The target was arsenate reductase from Cysteiniphilum, and the binder was an antibody Fv with a heavy chain (HC) and a light chain (LC).

Target sequence: MYRLYHNPRCSKSRAAFEFLTQNNYDVEVIEYLNTPLSQADILRISEKLTVAKHMLIRSGDDDFKALNINDVEKLSDSEIAEILVKTPKLMQRPILETTAKAAIARPLEDMIAILE

Starting design: VH: QVQLVQSGAEVVKPGASVKVSCKASGYTFTDYRIHWVRQAPGQGLEWIGSINTVLGKTNYAQKFQGRATLTVDTSISTAYMELSRLRSDDTAVYYCTRFASPESKEKSVWGKGTTVTVSS VL: DIVMTQTPLSLSVTPGQPASISCKSSQSLVNSLGNNVLSWYLQKPGQSPQSLIYKASNRDSGVPDRFSGSGSGTDFTLKISRVEAEDVGVYYCGQTLKRSVTFGSGTKVEIK

Computed backbone of the complex, before any changes:
């Protein structure tokens, strides 16, 4: 099972999609800006990451900076999920989710490392 | 032009190994998986396995697990297939191929094949 | 593995007449994006396989429009509207939906 959390307007998201299809992977595409993720979805993805969970947040985005969060690294899993449910554009993309693992494809090699 | 150029014919003895090369040109080698398919004389096509060219991750048909080894050298855009403990029924033409992407208008590309003959 | 059943095993065709080849899969070949991941290949005598059709119905570049593919799910057909001498060879269907690739047994097409 492969799910790609995808924004077609993002070049890195398109590169991940193209890699998966060119390498013959069967992938379900979730355009999370159009079909919002639940808190449970975000927590499930977060549990599968091998990097720090706050990396799910696009912390350099002006809309995130406007939240005046002092230290993004100190956010709990539930706080991260709450931010991303409320403001989906703040979720980092692309994200590949497998049955056991998830990776942010920044760089693309991080996604490739969890592929079979 | 996308091309897959394979190494020349091999005659080997039973119990030996053979290594076939497949040099890619005309596209970005690390963007696509390379597959290996064989065809015994008068028989159909049989998939051996494939390799993800970026990290060298492989998938093998169960029949070839433990005998086939797929590798790549990205510096020269070349894939390799090694088959060990050869038997007479391994006599075949061995092809490398890059299969069509379902999301593009790109055709599958096949090498011309490498004849491997296992003869005592 | 997905079993690919191809019929007929051989076909003798009068030049200019149509030919039809069936390929049936043991499982649906529809991927998560809704595409049928089924290809058709022609192997002319003494040559490597060459691409004809991908995604069940899309002709590869340079393939004459007398070749057409159809079907979905588990039932696929390759048609040649008017068989020519250059169409002689063995036709294979193949699936790349799963990482374990499988092919039909082939259909030999001859001119009579």
């Amino acid at each position: 099972m492969y799910r790609l959390y995808h924004n077609p307007r993002c070049s890195k998201s398109r590169a991940a999609f193209e890699f998966l299809t060119q390498n013959n992977y069967d992938v379900e595409v979730i355009e999370y800006l159009n079909t919002p993720l639940s808190q449970a979805d975000i927590l499930r993805i977060s549990e599968k990451l091998t990097v720090a969970k706050h990396m799910l947040i696009r912390s350099g985005d002006d809309d995130f900076k406007a939240l005046n969060i002092n230290d993004v690294e100190k956010l709990s899993d539930s706080e991260i999920a709450e931010i991303l449910v409320k403001t989906p554009k703040l979720m980092q993309r692309p994200i590949l989710e497998t049955t056991a693992k998830a990776a942010i494809a920044r760089p693309l090699e991080d996604m490739i490392a969890i592929l079979e | 032009q996308v091309q897959l150029v394979q190494s020349g014919a091999e005659v080997v003895k039973p119990g030996a190994s053979v290594k076939v090369s497949c040099k890619a040109s005309g596209y970005t080698f690390t963007d696509y998986r390379i597959h290996w398919v064989r065809q015994a004389p008068g028989q159909g096509l049989e998939w051996i396995g494939s390799i993800n060219t970026v990290l060298g991750k492989t998938n093998y048909a169960q029949k070839f697990q433990g005998r086939a080894t797929l590798t790549v050298d990205t510096s020269i855009s070349t894939a390799y297939m090694e088959l060990s403990r050869l038997r007479s029924d391994d006599t075949a033409v061995y092809y490398c191929t890059r299969f069509a992407s379902p999301e593009s208008k790109e055709k599958s590309v096949w090498g011309k094949g490498t004849t491997v003959t296992v003869s005592s | 593995d997905i079993v690919m059943t191809q019929t007929p095993l051989s076909l003798s065709v009068t030049p200019g007449q149509p030919a039809s080849i069936s390929c049936k899969s043991s499982q649906s070949l529809v991927n998560s994006l809704g595409n049928n991941v089924l290809s058709w290949y022609l192997q002319k005598p003494g040559q490597s396989p060459q691409s004809l059709i991908y995604k069940a119905s899309n002709r590869d570049s340079g393939v004459p429009d007398r070749f057409s593919g159809s079907g979905s799910g588990t039932d696929f057909t390759l048609k040649i509207s008017r068989v020519e001498a250059e169409d002689v060879g063995v036709y294979y269907c193949g699936q790349t939906l799963k990482r374990s690739v499988t092919f039909g047994s082939g259909t030999k097409v001859e001119i009579k």

The site ran from a target helix bearing Phe17, Phe19, Thr21, Gln22 and Asn23, through the loop from Asn24 to Val27, into a strand at Glu28 and Val29. It also included Ile112, Ala113, Leu115 and Glu116 at the target's C-terminus. Binder residues are marked HC or LC, unmarked residues belong to the target, and numbering is sequential along each chain. Nothing was measured: all structures and effects on binding were computed predictions.

## LC L33W

With LC L33W, the target was predicted to be held far more weakly than by the starting design. LC Leu33, in CDR-L1, had rested against target Phe17 and Val29, whereas the variant could not be placed reliably. Tryptophan was probably too bulky for this hydrophobic patch, and leucine stayed.

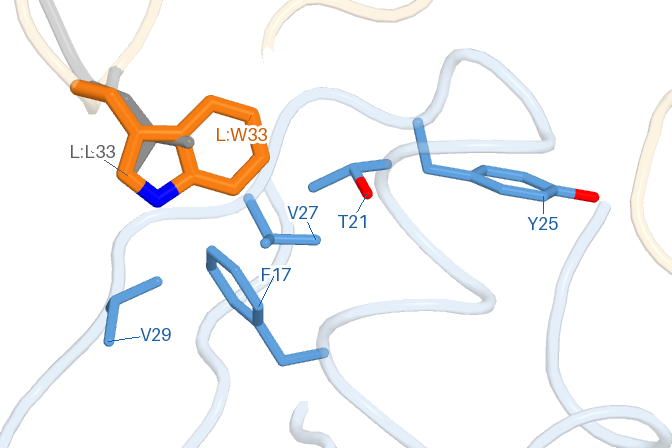
LC L33W beside target Phe17 and Val29, with the old side chain gray, the new one orange and target residues blue. Each close-up shows one of several predicted models, with close polar atoms joined by dashes; the text follows the consensus of the predictions, so the two can differ.

## HC Y32F + R33K + LC R99L

Against the starting design, HC Y32F + R33K + LC R99L won on predicted binding and became the best design so far. In CDR-H1, HC Phe32 still lay against Gln22, without tyrosine's hydrogen bond. HC Lys33 kept its backbone bond to Asn23 and touched Asn23 and Tyr25, but lacked arginine's side-chain bonds to them. In CDR-L3, LC Leu99 retained contact with Glu116 while releasing Tyr25.

Nearby, HC Ala100 replaced HC His35 in bonding Asn24, and HC Ser101 bonded the Thr21 backbone. Smaller side chains may have let CDR-H3 settle closer, though no single mutation could be credited.

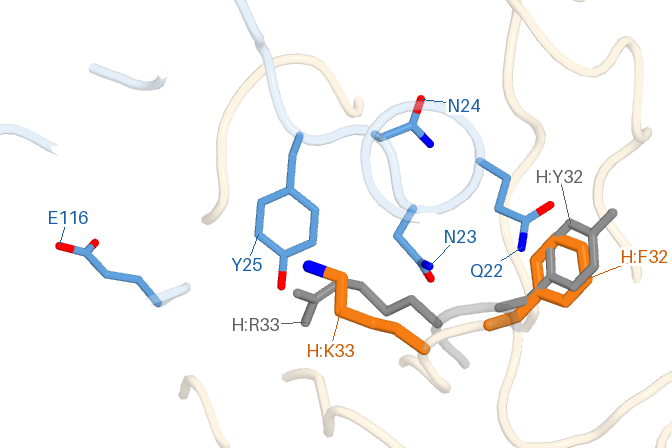
HC Y32F + R33K near target Gln22, Asn23 and Tyr25.

## HC F99I + A100V + S101G

HC F99I + A100V + S101G seemed to leave computed affinity about where it was, and was not kept. Within CDR-H3, HC position 99 remained marginal, HC Val100 lacked the bond to Asn24, and HC Gly101 exchanged serine's contacts with Thr21 and Gln22 for a bond between its own backbone and that of Gln22. New contacts from HC Ser104, LC Thr96 and LC Leu99 may have offset the losses.

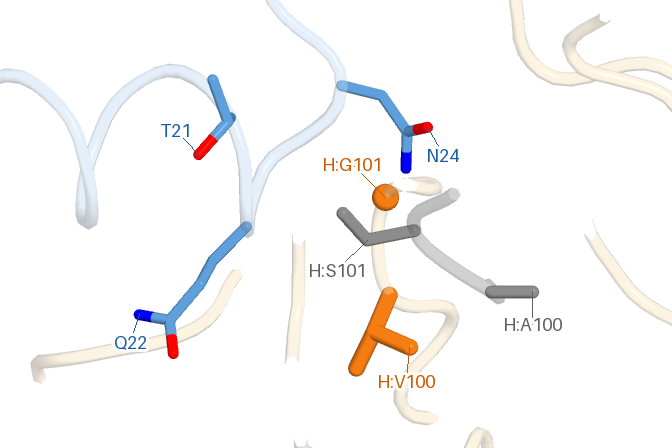
HC A100V + S101G with target Thr21, Gln22 and Asn24.

## HC F99P + E103H

The HC F99P + E103H variant was predicted to bind much less tightly than the best design so far and was dropped. HC Phe99 had only grazed Asn24, while HC Glu103 had leaned on Thr21. No dependable binding arrangement emerged. Proline might have distorted CDR-H3, but its effect could not be separated from the histidine's.

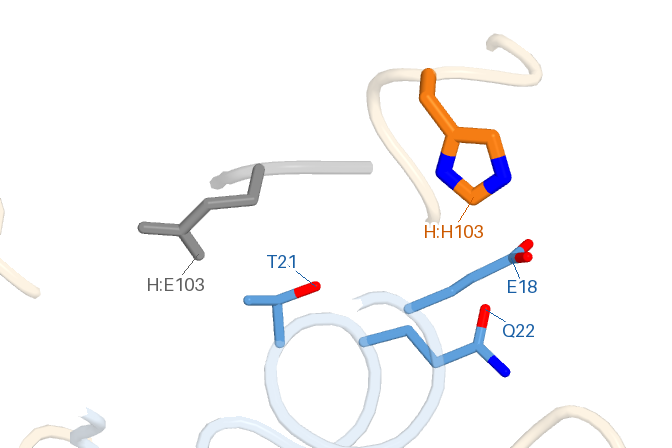
HC E103H laid onto the earlier pose, near target Glu18, Thr21 and Gln22.

## LC S32L

Set against the best design so far, LC S32L showed far inferior modelled binding and was discarded. In CDR-L1, LC Ser32 had bonded Asp26 through both backbone and side chain, and touched Glu28. With leucine, the antibody's placement became uncertain. A small hydroxyl suits a carboxylate partner, whereas leucine's side chain cannot donate that bond and probably crowded this acidic edge.

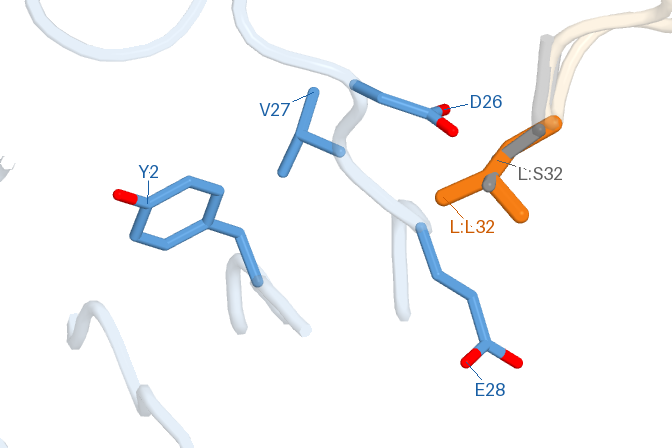
LC S32L laid onto the earlier pose, near target Asp26 and Glu28.

## LC K98R

With LC K98R, predicted affinity stayed roughly level, so lysine remained. LC Lys98 in CDR-L3 had no consistent partner, while arginine formed a salt bridge with Asp26. Such a charge pair may barely repay the cost of shedding water and fixing a flexible side chain.

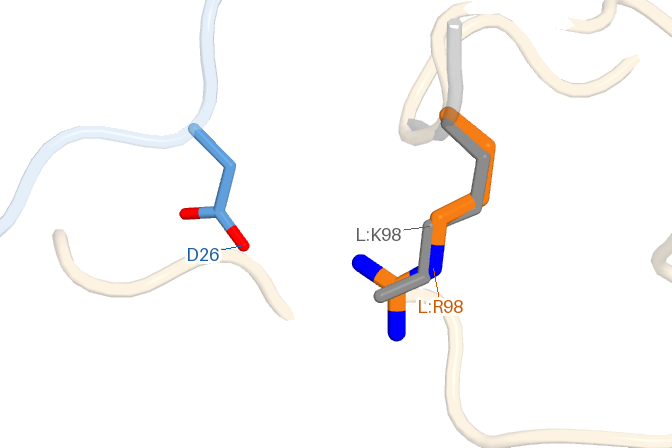
LC K98R with target Asp26.

## HC N52L + S101G

With HC N52L + S101G, the target was expected to be held more tightly, and both mutations were carried forward. In CDR-H2, HC Asn52 had only skimmed Phe19, Tyr25 and Ile112. Leucine nestled against Phe19 and Leu115, taking over the Phe19 contact from HC Val54. HC Gly101 gave up serine's bond to Thr21, while HC Glu103, HC Ser104 and LC Thr96 gained contacts with Phe17, Gln22 and Asn24, respectively. Matching a nonpolar side chain to a nonpolar patch was a plausible cause, although neither mutation was tested alone.

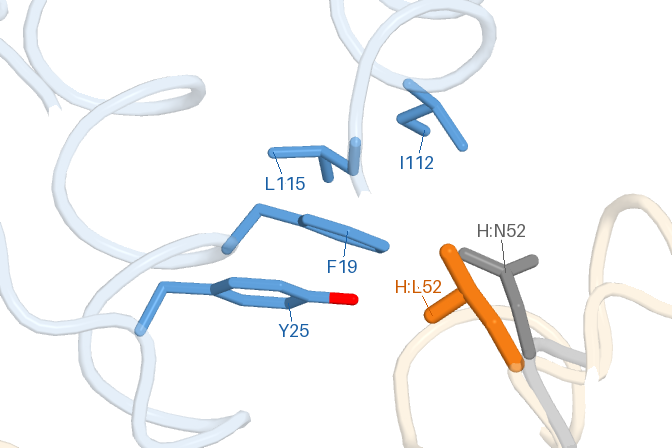
HC N52L among target Phe19, Tyr25, Ile112 and Leu115.

## HC K33L + F99Q

HC K33L + F99Q lost heavily to the best design so far on predicted binding and was rejected. HC Leu33 preserved the backbone bond to Asn23 but touched Asn24 instead of Tyr25, and HC Gln99 lost phenylalanine's faint contacts. HC Leu52 also left Phe19 and Leu115, suggesting that the pair disturbed the neighbouring hydrophobic fit.

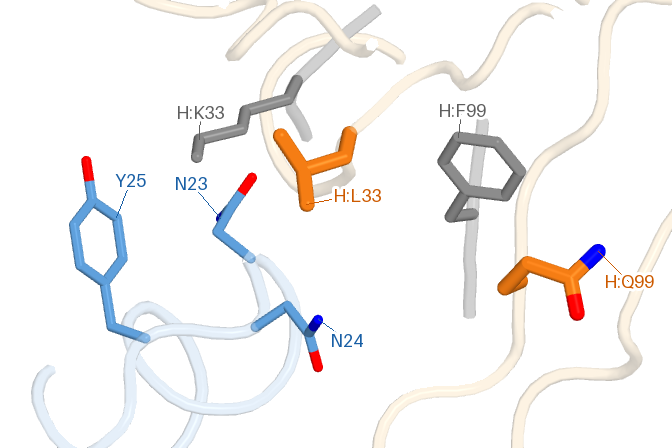
HC K33L + F99Q with target Asn23, Asn24 and Tyr25.

## HC F32Y + K33R

HC F32Y + K33R, which restored both starting residues, appeared to lower computed affinity and was not kept. Their side-chain hydrogen bonds to Gln22, Asn23 and Tyr25 returned, but HC position 33 no longer packed against Asn23 and Tyr25, and HC Ala100 lost its bond to Asn24. This supported phenylalanine and lysine as a pair, and suggested that fit mattered more here than added hydrogen bonds.

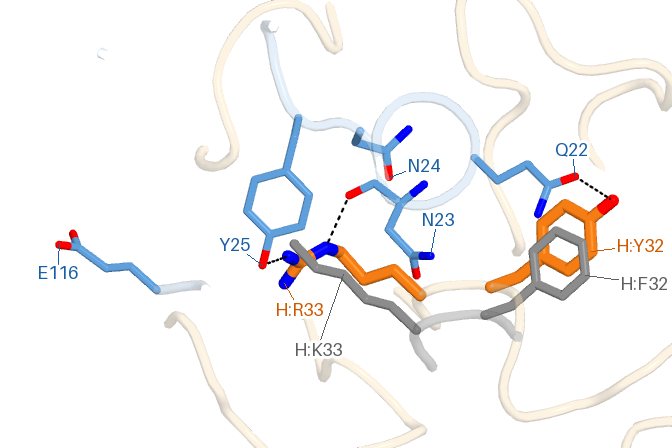
HC F32Y + K33R near target Gln22, Asn23 and Tyr25.

## HC T30I

The HC T30I variant was predicted to bind about as tightly as the best design so far, and threonine stayed. Either residue at this CDR-H1 position merely brushed Phe19, probably too lightly for extra hydrophobicity to matter.

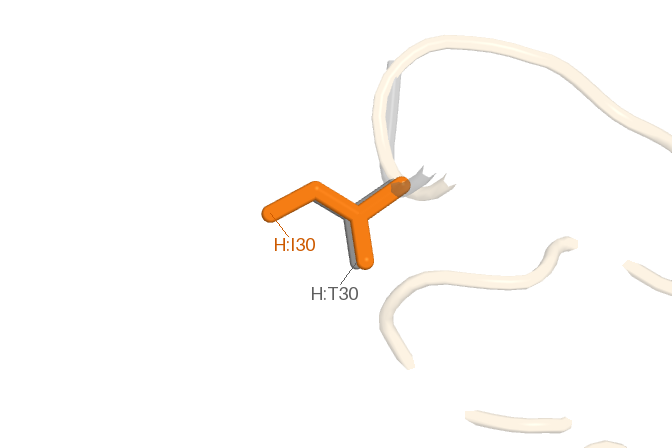
HC T30I, with no target residue close enough to draw.

## HC L52Y + G101Q

Compared with the best design so far, HC L52Y + G101Q had far inferior modelled binding and was dropped. The antibody adopted a different pose. HC Tyr52 still touched Phe19 but left Leu115 and bonded Gln22 and Asn23, while HC Gln101 reached Arg14, away from glycine's former neighbours. One or both larger side chains may not have fitted the earlier arrangement.

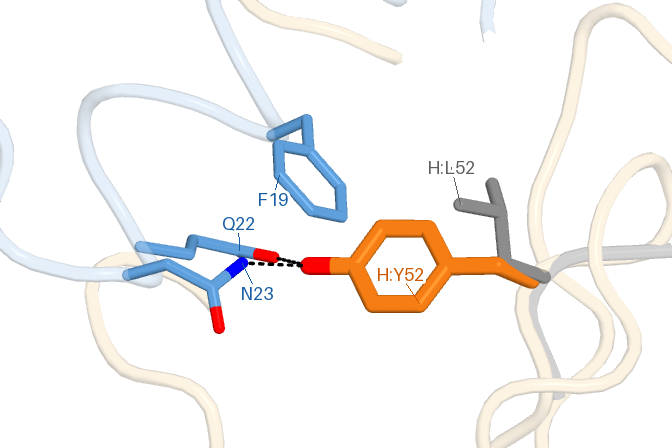
HC L52Y near target Phe19, Gln22 and Asn23, with the old binder laid onto the new pose.

## LC N58D

With LC N58D, expected affinity was essentially unchanged, and the mutation was left out. Neither residue at this CDR-L2 position engaged the target consistently, so the added charge had no evident partner.

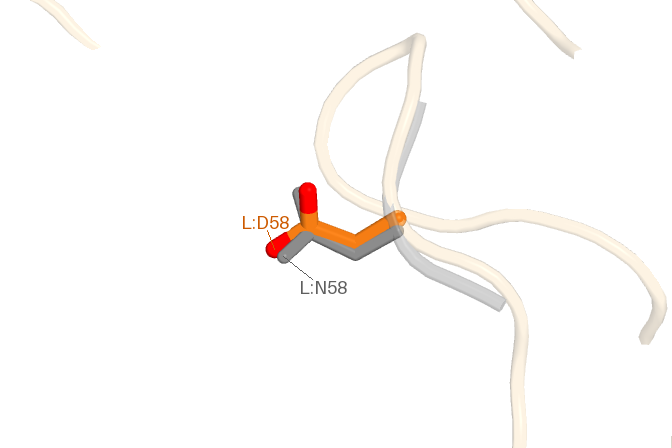
LC N58D, with no target residue close enough to draw.

## HC F32G + G101A + LC L99M

With HC F32G + G101A + LC L99M, the target was predicted to be held far more weakly, and none was retained. HC Phe32 had lain against Gln22, while HC Gly101 and LC Leu99 made only glancing contacts. The variant yielded no reliable complex. Losing the aromatic ring may have mattered, as may crowding at HC position 101, but the mutations could not be judged separately.

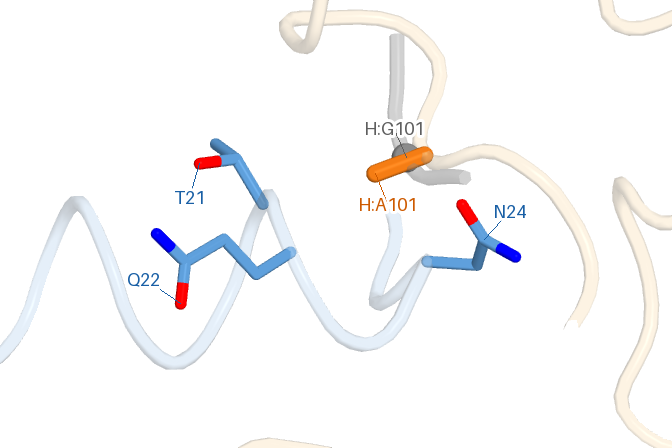
HC G101A with target Thr21, Gln22 and Asn24.

## HC A100V

Against the best design so far, HC A100V won on predicted binding and was kept. Valine preserved alanine's backbone bond to Asn24. Elsewhere, LC Leu99 regained Glu116 and HC Glu103 lost Phe17, an exchange that did not clearly explain the gain. The branched side chain may have steadied CDR-H3. Valine had lacked the Asn24 bond in the earlier triple variant that tied, so its value probably depended on its neighbours.

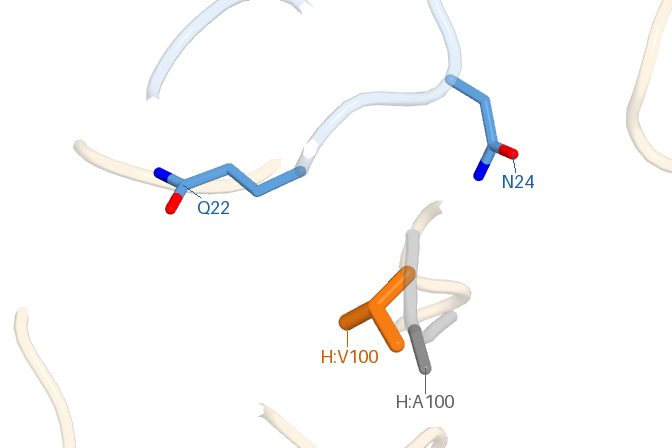
HC A100V beside target Gln22 and Asn24.

## What the predictions favored

The best design overall combined HC Y32F + R33K + N52L + A100V + S101G + LC R99L. Its predicted binding was far better than the starting design's, and its interface was modelled with confidence.

Final design: VH: QVQLVQSGAEVVKPGASVKVSCKASGYTFTDFKIHWVRQAPGQGLEWIGSILTVLGKTNYAQKFQGRATLTVDTSISTAYMELSRLRSDDTAVYYCTRFVGPESKEKSVWGKGTTVTVSS VL: DIVMTQTPLSLSVTPGQPASISCKSSQSLVNSLGNNVLSWYLQKPGQSPQSLIYKASNRDSGVPDRFSGSGSGTDFTLKISRVEAEDVGVYYCGQTLKLSVTFGSGTKVEIK

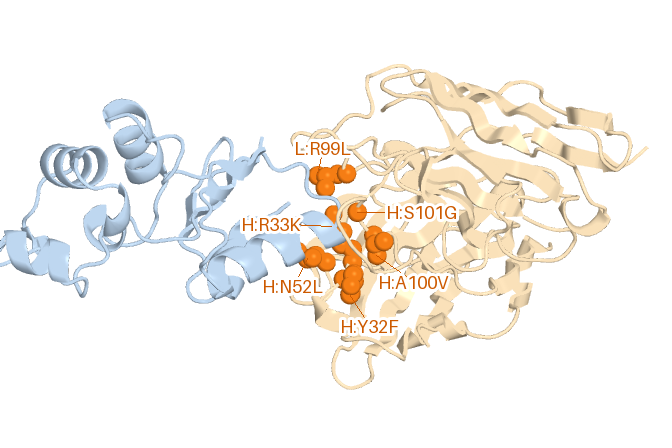
The final complex, with the target pale blue, the binder pale orange and side chains that differ from the start as orange spheres.

The predictions favored a close fit around target Gln22 to Asn24, with backbone hydrogen bonds from HC Asp31, Lys33, Val100 and Gly101. Phenylalanine and lysine were preferred together at HC positions 32 and 33, as was valine at HC 100 beside a glycine. Aliphatic side chains covered the flanking hydrophobic patches: HC Leu52 on Phe19 and Leu115, HC Val54 and HC Leu55 on Ile112, and LC Leu33 on Phe17 and Val29. Target Asp26 was suited by the small polar LC Ser32.

The predictions argued against leucine at LC 32 and tryptophan at LC 33. Less certainly, because they were tried in combinations, they disfavored removing the ring at HC 32, placing proline or glutamine at HC 99, and enlarging HC Leu52 or Gly101. An extra hydrogen bond or salt bridge did not by itself ensure better predicted binding.